Interviewer: A phenylalanine sits in a loop of our target, near a helix bearing glutamates and a threonine. The target is a bacterial GIY-YIG domain-containing protein, with this sequence: MDAKLEAQTDTNSKPWCVYVLRCRNNSFYIGITNNLEKRLEQHTLGTGSKFVRSWRPFELVKTIPCSDSGEARRLEYDLKRLTRKKKIEVLELRMGR

The starting design is a 69-residue minibinder: SEDVLVAALTRIIRRVGTGSPQVRANTEYQIRRMRSPEALRRLLRGIRTSPGYRAYAPLIRRVIREREQ

Backbone model:
């Protein structure tokens, strides 16, 4: 039982989160990570997702901390299914900045 | 907070300087969108010894001035 929990603490990672980018085409990219700093670096350098690379520049507009990868995955799934209008409302995003 | 962004941008600028035109444009865009003068000052200090300092320091200082008005 506890060996699996100890293995998870061996990772050099930070808490899981859902993050939201606003891309140049004004779309929102929703992703999850346990190392947001590195993921933002990857997206900026063009080695992240093809979508984000194609629509640089982008802005980080929301980060939602999660307790584990399962919560992050579920939240990502739920948010991705929302219309753009609902994403803005639920995530309390600022527009026009 | 903007701490994660400061950490990410500091690493990028220290690693590649200005990088490709796309990296540079993205980095400048993110700097222009930052809101905290204190976070911008941390970024400025973090890249002080980087080959990217001269390229980004004027922009960072300008954004700080704009936020403090």
């Amino acid at each position: 039982m506890d060996a699996k929990l100890e293995a998870q603490t061996d990772t050099n990672s930070k808490p899981w989160c859902v993050y939201v980018l606003r891309c140049r085409n004004n779309s929102f990219y929703i992703g999850i990570t346990n190392n947001l700093e590195k993921r933002l670096e990857q997206h900026t350098l063009g080695t992240g997702s093809k979508f984000v690379r194609s629509w640089r520049p982008f802005e980080l507009v929301k980060t939602i901390p999660c307790s584990d990868s399962g919560e992050a995955r579920r939240l990502e799934y739920d948010l991705k299914r929302l219309t753009r209008k609902k994403k803005i409302e639920v995530l309390e995003l600022r527009m026009g900045r | 907070s903007e701490d994660v962004l400061v950490a990410a941008l500091t690493r990028i600028i220290r690693r590649v300087g200005t990088g490709s035109p796309q990296v540079r444009a993205n980095t400048e865009y993110q700097i222009r969108r930052m809101r905290s003068p204190e976070a911008l000052r941390r970024l400025l200090r973090g890249i002080r010894t980087s080959p990217g300092y001269r390229a980004y320091a004027p922009l960072i200082r300008r954004v700080i001035r704009e936020r403090e008005q």

How do they meet?

Designer: The binder's first helix lies along the target helix spanning Leu36 to Leu45, and its second reaches the loop holding that phenylalanine, Phe58. All structures and outcomes here are computed, not measured, and may be mistaken. Each trial edits the best design so far, the parent sequence.

Interviewer: Gln22, in the binder's second helix, rests against target Arg56. Tell me if Gln22Pro compromises binding.

Designer: It doesn't; predicted binding strengthens, and the edit is carried forward. Proline keeps the Arg56 contact, so contacts alone don't explain the gain. Its rigid ring may steady the start of the helix.

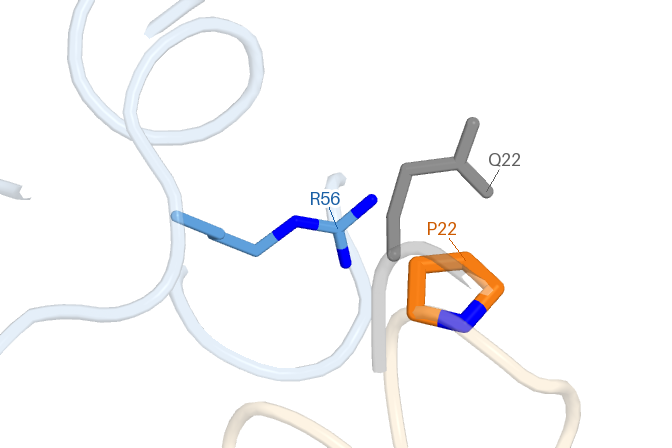
Gln22Pro beside target Arg56, with the old side chain gray, the new one orange and target residues blue. Each close-up shows one of several predicted models, with close polar atoms joined by dashes; a bond that most other predictions lack is treated as absent in the text.

Interviewer: Binder Val23, next door, touches target Thr44 and Leu45. Is the Val23Leu variant a poorer binder than the parent sequence?

Designer: Yes, a far poorer one in the prediction. Leucine keeps both contacts, but binder Ala8, Val16 and Pro22 lose theirs with target Leu40, Leu45 and Arg56, respectively. The longer side chain probably pushes the surfaces apart.

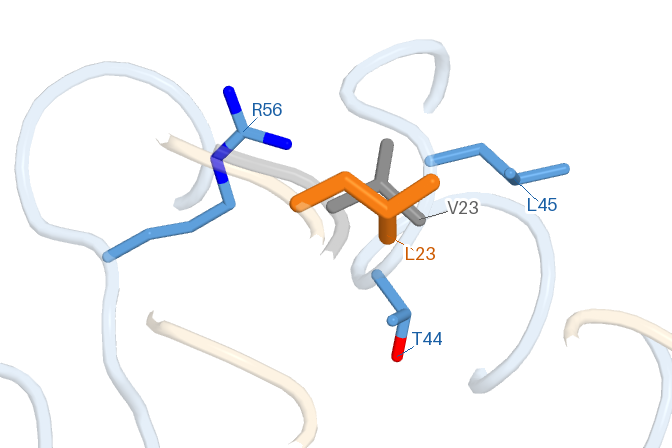
Val23Leu with target Thr44, Leu45 and Arg56.

Interviewer: Further along that helix, Arg33 forms a salt bridge with target Glu59 but sits near the target's positive Arg22. Is the interaction likely to be reinforced by Arg33Tyr?

Designer: No, it is predicted to be badly undermined. Tyrosine lies against target Glu59 and Arg97, but has no charge. The salt bridge seems to outweigh the nearby repulsion.

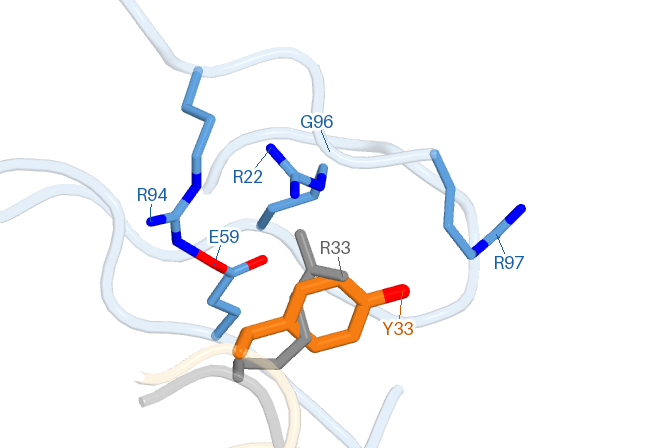
Arg33Tyr with target Arg22, Glu59 and Arg97.

Interviewer: Arg42, in the binder's third helix, has no lasting contact with the target. Does Arg42Lys confer improved recognition?

Designer: No; modelled recognition is essentially unaffected, and arginine stays. Lysine makes no lasting contact either, which probably explains the indifference.

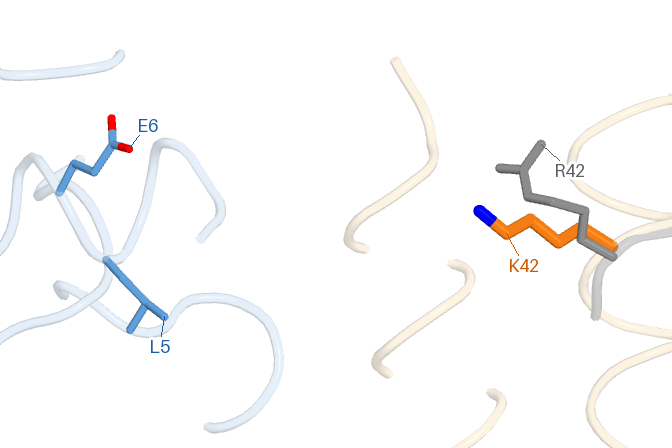
Arg42Lys with target Leu5 and Glu6.

Interviewer: Ile12, in the binder's first helix, nestles against target Glu41 and Thr44. Does Ile12Tyr cost us anything?

Designer: Yes, much of the predicted binding is lost. Tyrosine also reaches target Leu45, while binder Arg33 ends up near the like charge of target Arg97. The ring may be too bulky, shifting how the binder sits.

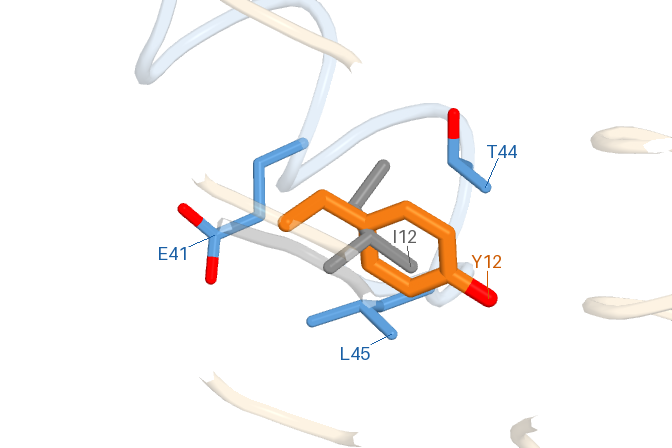
Ile12Tyr with target Glu41, Thr44 and Leu45.

Interviewer: Asn26, in the binder's second helix, touches target Thr44, Pro57 and Phe58, hydrogen bonding to Thr44 and the Phe58 backbone. If we make Asn26Tyr, do we lose affinity?

Designer: Yes, predicted affinity falls steeply. No reliable bound arrangement emerges. Asparagine's small amide links the target's helix and loop, and tyrosine probably cannot reproduce that geometry.

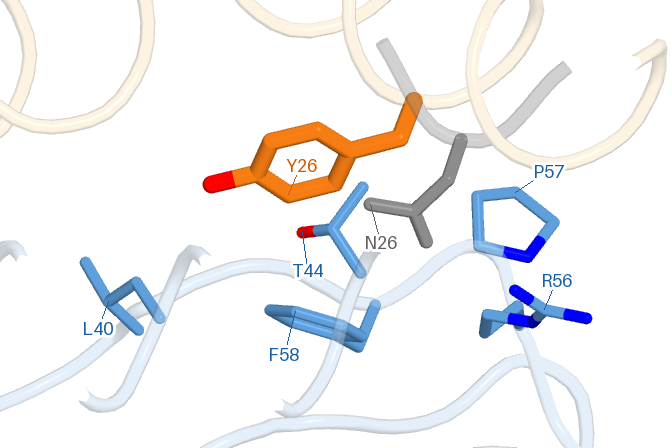
Asn26Tyr with target Leu40, Thr44, Pro57 and Phe58.

Interviewer: Tell me if Asn26Ile, at that same hydrogen-bonding position, compromises binding.

Designer: Yes, predicted binding is severely compromised, and the binder's placement becomes uncertain. Isoleucine is closer to asparagine in size, but its side chain cannot hydrogen bond, suggesting that bulk isn't the only issue.

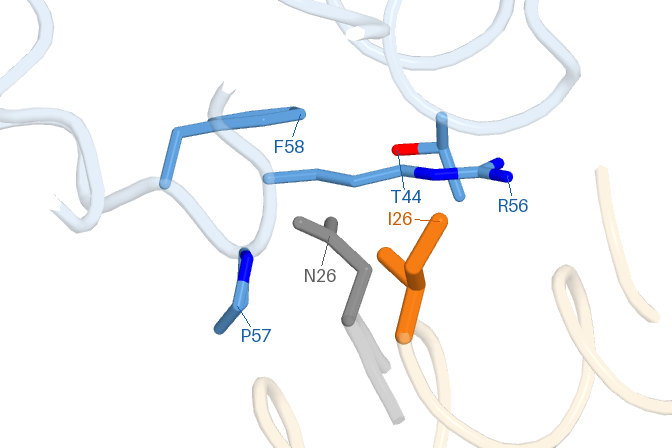
Asn26Ile with target Thr44, Arg56, Pro57 and Phe58.

Interviewer: Asn26Phe puts an aromatic ring where the amide meets target Thr44 and Phe58. Is this variant a poorer binder?

Designer: Yes, it is expected to be much poorer. There is no dependable complex to inspect, but any ring packing apparently fails to replace the hydrogen bonds.

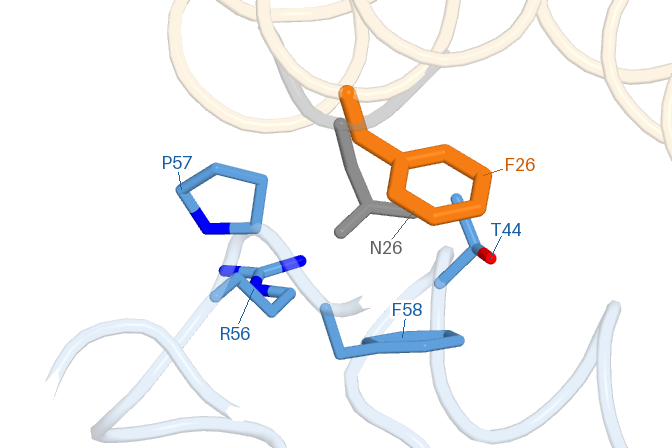
Asn26Phe with target Thr44, Arg56, Pro57 and Phe58.

Interviewer: In the binder's first helix, Arg15 makes a salt bridge to target Glu41. Is Arg15Tyr likely to reinforce the interaction?

Designer: No, the prediction has it greatly undermined, with no convincing docked position. Neutral tyrosine cannot supply the charge pairing that probably helps anchor this helix.

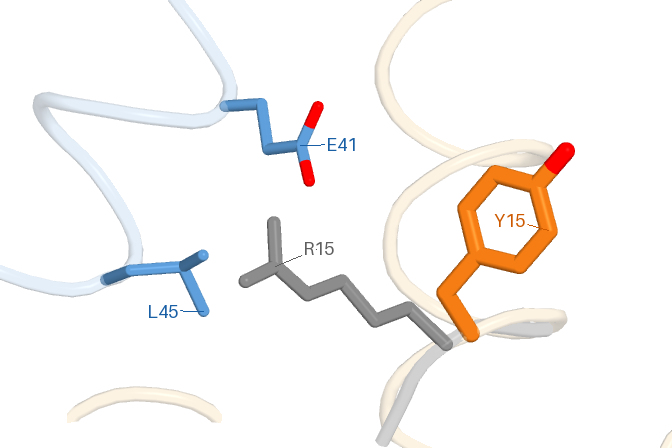
Arg15Tyr with target Glu41 and Leu45.

Interviewer: One turn earlier, binder Arg11 also pairs with target Glu41. Does Arg11Ile improve recognition?

Designer: No, computed recognition worsens sharply, and the binding mode is unresolved. Isoleucine puts a hydrocarbon beside an acidic patch, and Arg15 alone apparently cannot compensate.

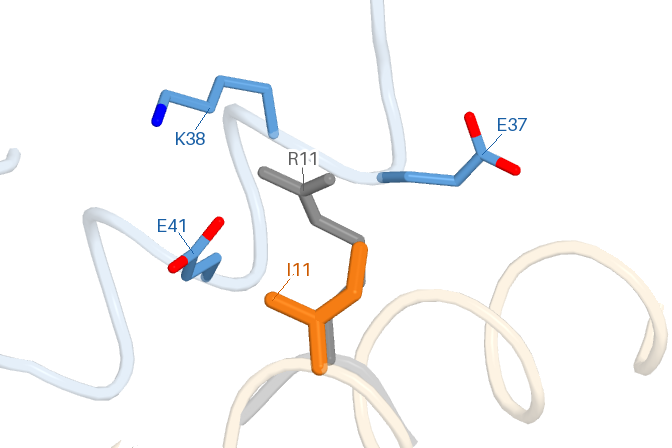
Arg11Ile with target Glu37, Lys38 and Glu41.

Interviewer: Arg42Gln removes the charge from binder Arg42, which has no stable partner on the target. Does it cost us anything?

Designer: No cost; predicted binding holds about level, and the parent sequence stays. Glutamine finds no partner either, so charge here seems unimportant.

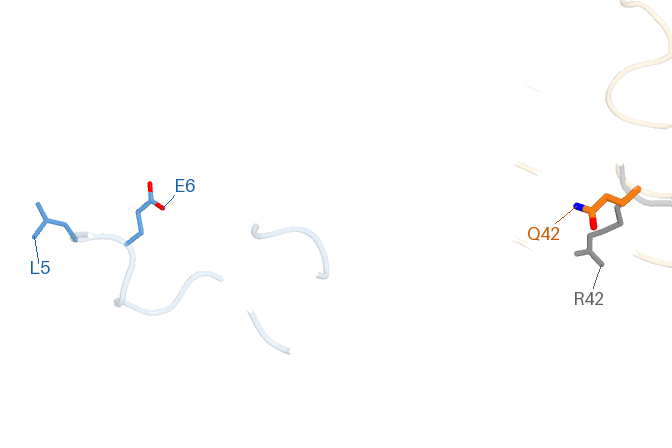
Arg42Gln with target Leu5 and Glu6.

Interviewer: If we make Arg15Ala, trimming the binder side chain that pairs with target Glu41, do we lose affinity?

Designer: Yes, predicted affinity falls, though less than with tyrosine. Alanine only grazes Glu41. Losing the salt bridge seems costly in itself, and a bulky replacement probably adds a poor fit.

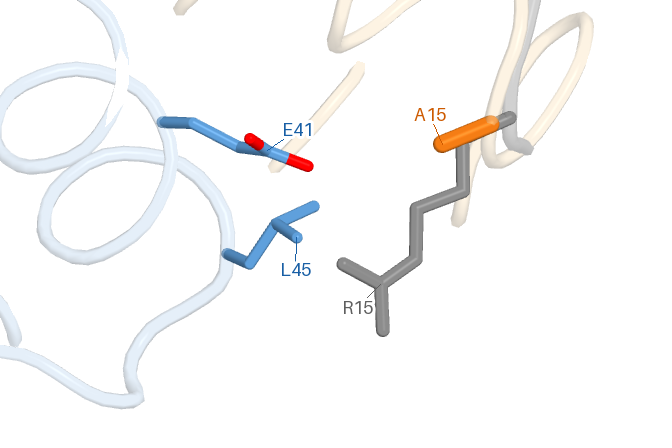
Arg15Ala with target Glu41 and Leu45.

Interviewer: Val16, in the binder's first helix, leans on target Leu45. Tell me if Val16Asn compromises binding.

Designer: It doesn't; binding is predicted to strengthen, so this edit joins Gln22Pro in the parent sequence. Asparagine trades the Leu45 contact for a hydrogen bond to target Glu41. Binder Arg11 now also packs against Glu41, and binder Leu5 meets target Leu60. A neutral donor probably suits the glutamate's surroundings.

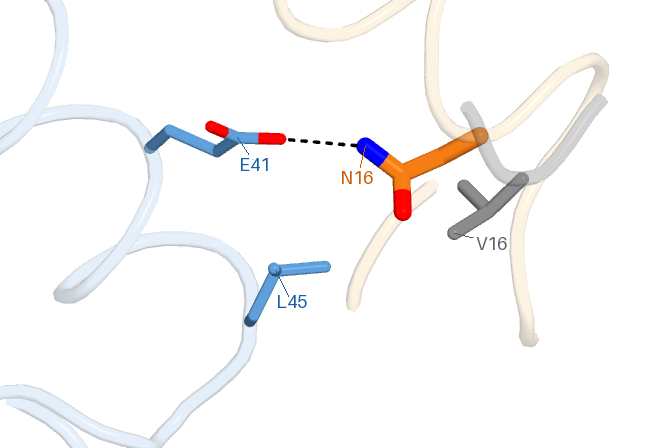
Val16Asn with target Glu41 and Leu45.

Interviewer: With binder Asn16 now hydrogen bonded to target Glu41, is the Asn16Glu variant a poorer binder?

Designer: Yes, poorer by prediction. Glutamate touches target Leu45 but loses the hydrogen bond. Binder Val4 and Arg15 gain contacts with target Glu37 and Leu45, respectively, while binder Leu5 leaves target Leu60. Replacing a donor with a negative charge near Glu41 is the likely problem.

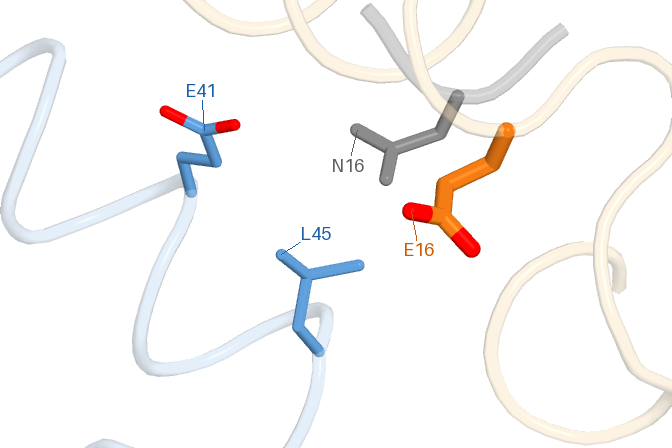
Asn16Glu with target Glu41 and Leu45.

Interviewer: Gln30, in the binder's second helix, only brushes target Thr44 and Phe58 in the parent sequence. Is Gln30Leu likely to reinforce the interaction?

Designer: Yes, it is predicted to, and the edit is kept. Leucine skims those two residues plus target Glu59 and Leu60, and binder Asn16 gains contact with target Leu45. Such light contacts don't settle the reason, though a nonpolar side chain may suit this partly hydrophobic patch.

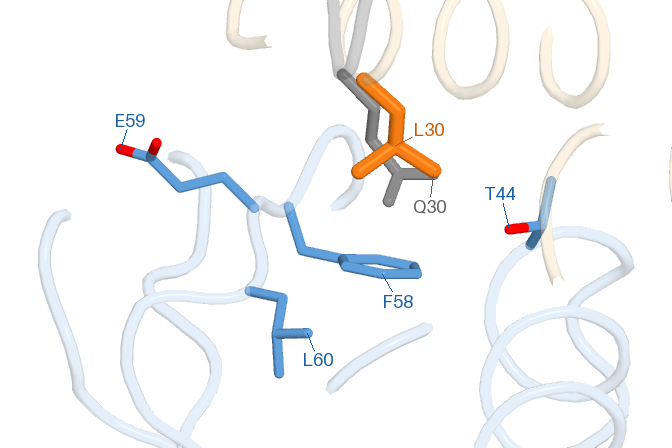
Gln30Leu with target Thr44, Phe58, Glu59 and Leu60.

Interviewer: Binder Asn26 still bonds to target Thr44 and the Phe58 backbone. Does Asn26Gly improve recognition?

Designer: No, modelled recognition is far worse, with no trustworthy placement. Glycine adds no bulk, so the loss shared by all four replacements points to the amide's hydrogen bonds. Glycine may also loosen the helix.

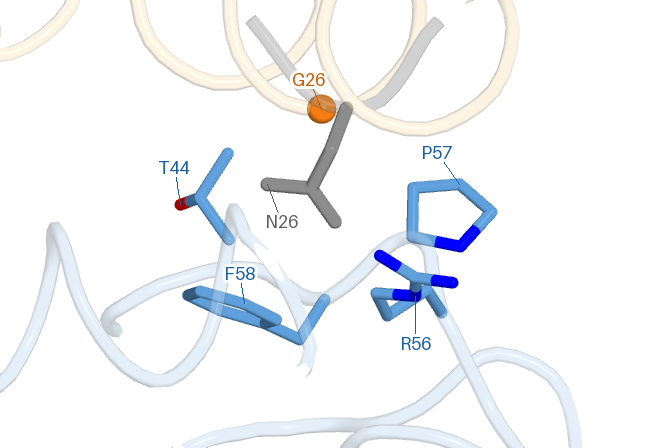
Asn26Gly with target Thr44, Arg56, Pro57 and Phe58.

Interviewer: Arg35, in a binder loop, is near target Arg97 in the starting design but has no persistent contact in the parent sequence. Does Arg35Gln cost us anything?

Designer: No cost; computed binding is about the same, and the edit isn't adopted. Glutamine makes no persistent contact either, so there is probably little repulsion to relieve.

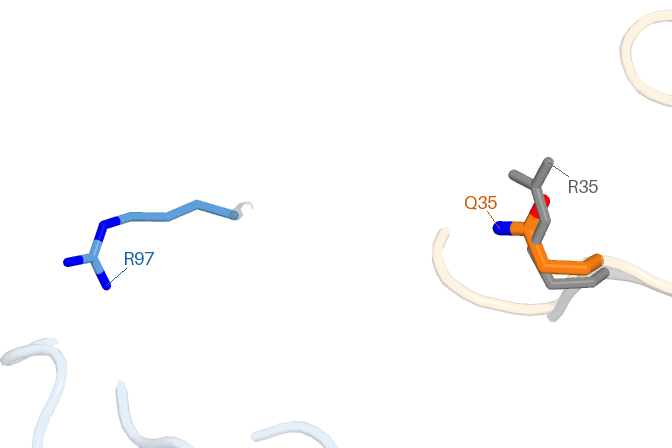
Arg35Gln with target Arg97.

Interviewer: If we make Arg15Trp, replacing the binder's salt bridge to target Glu41 with an indole ring, do we lose affinity?

Designer: Yes, expected affinity drops heavily, and no credible bound structure appears. Like tyrosine, tryptophan removes the charge and adds rigid bulk, which may be why both fare worse than alanine.

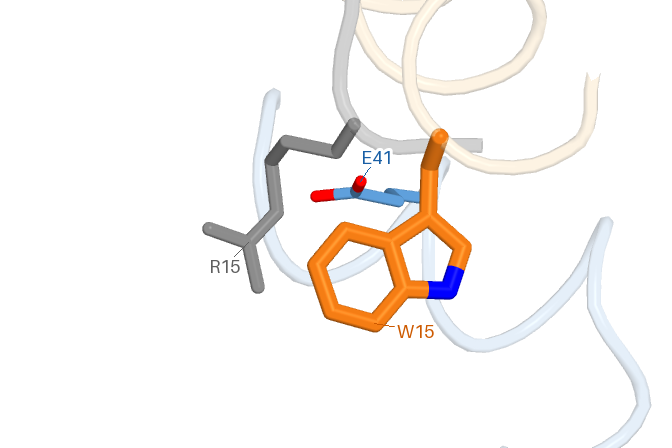
Arg15Trp with target Glu41.

Interviewer: Which design comes out best overall?

Designer: The one carrying Val16Asn, Gln22Pro and Gln30Leu. It is predicted to bind far better than the starting design, with a confidently modelled interface. Its sequence is: SEDVLVAALTRIIRRNGTGSPPVRANTEYLIRRMRSPEALRRLLRGIRTSPGYRAYAPLIRRVIREREQ

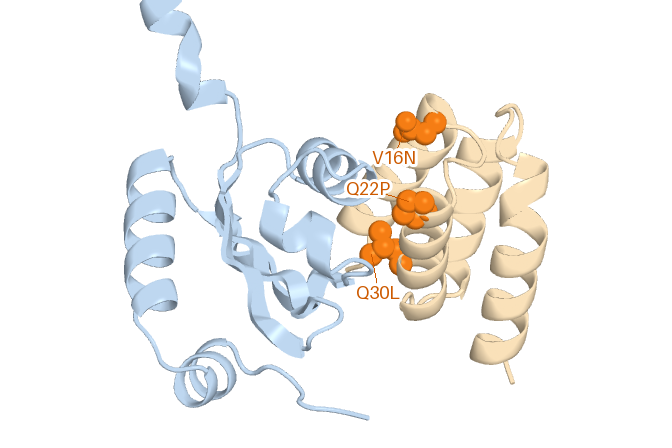
The whole final complex, target pale blue and binder pale orange, with side chains that differ from the start as orange spheres.

Interviewer: What does this target want from a binder?

Designer: The predictions favor polar anchors flanked by compact packing. Target Glu41 is served by salt bridges from binder Arg11 and Arg15 and a hydrogen bond from Asn16. Binder Asn26 supplies a small amide linking target Thr44 to the Phe58 backbone, and binder Arg33 supplies positive charge for target Glu59.

Around those anchors, they favor the binder's branched Ile12 and Val23 against the target helix, Pro22 beside target Arg56, and nonpolar Leu30 near target Phe58 and Leu60. Binder positions 35 and 42 seem indifferent to the edits tried. The predictions argue against enlarging binder positions 12 or 23, putting an acid at 16, removing the charge at 11, 15 or 33, or giving up the asparagine at 26.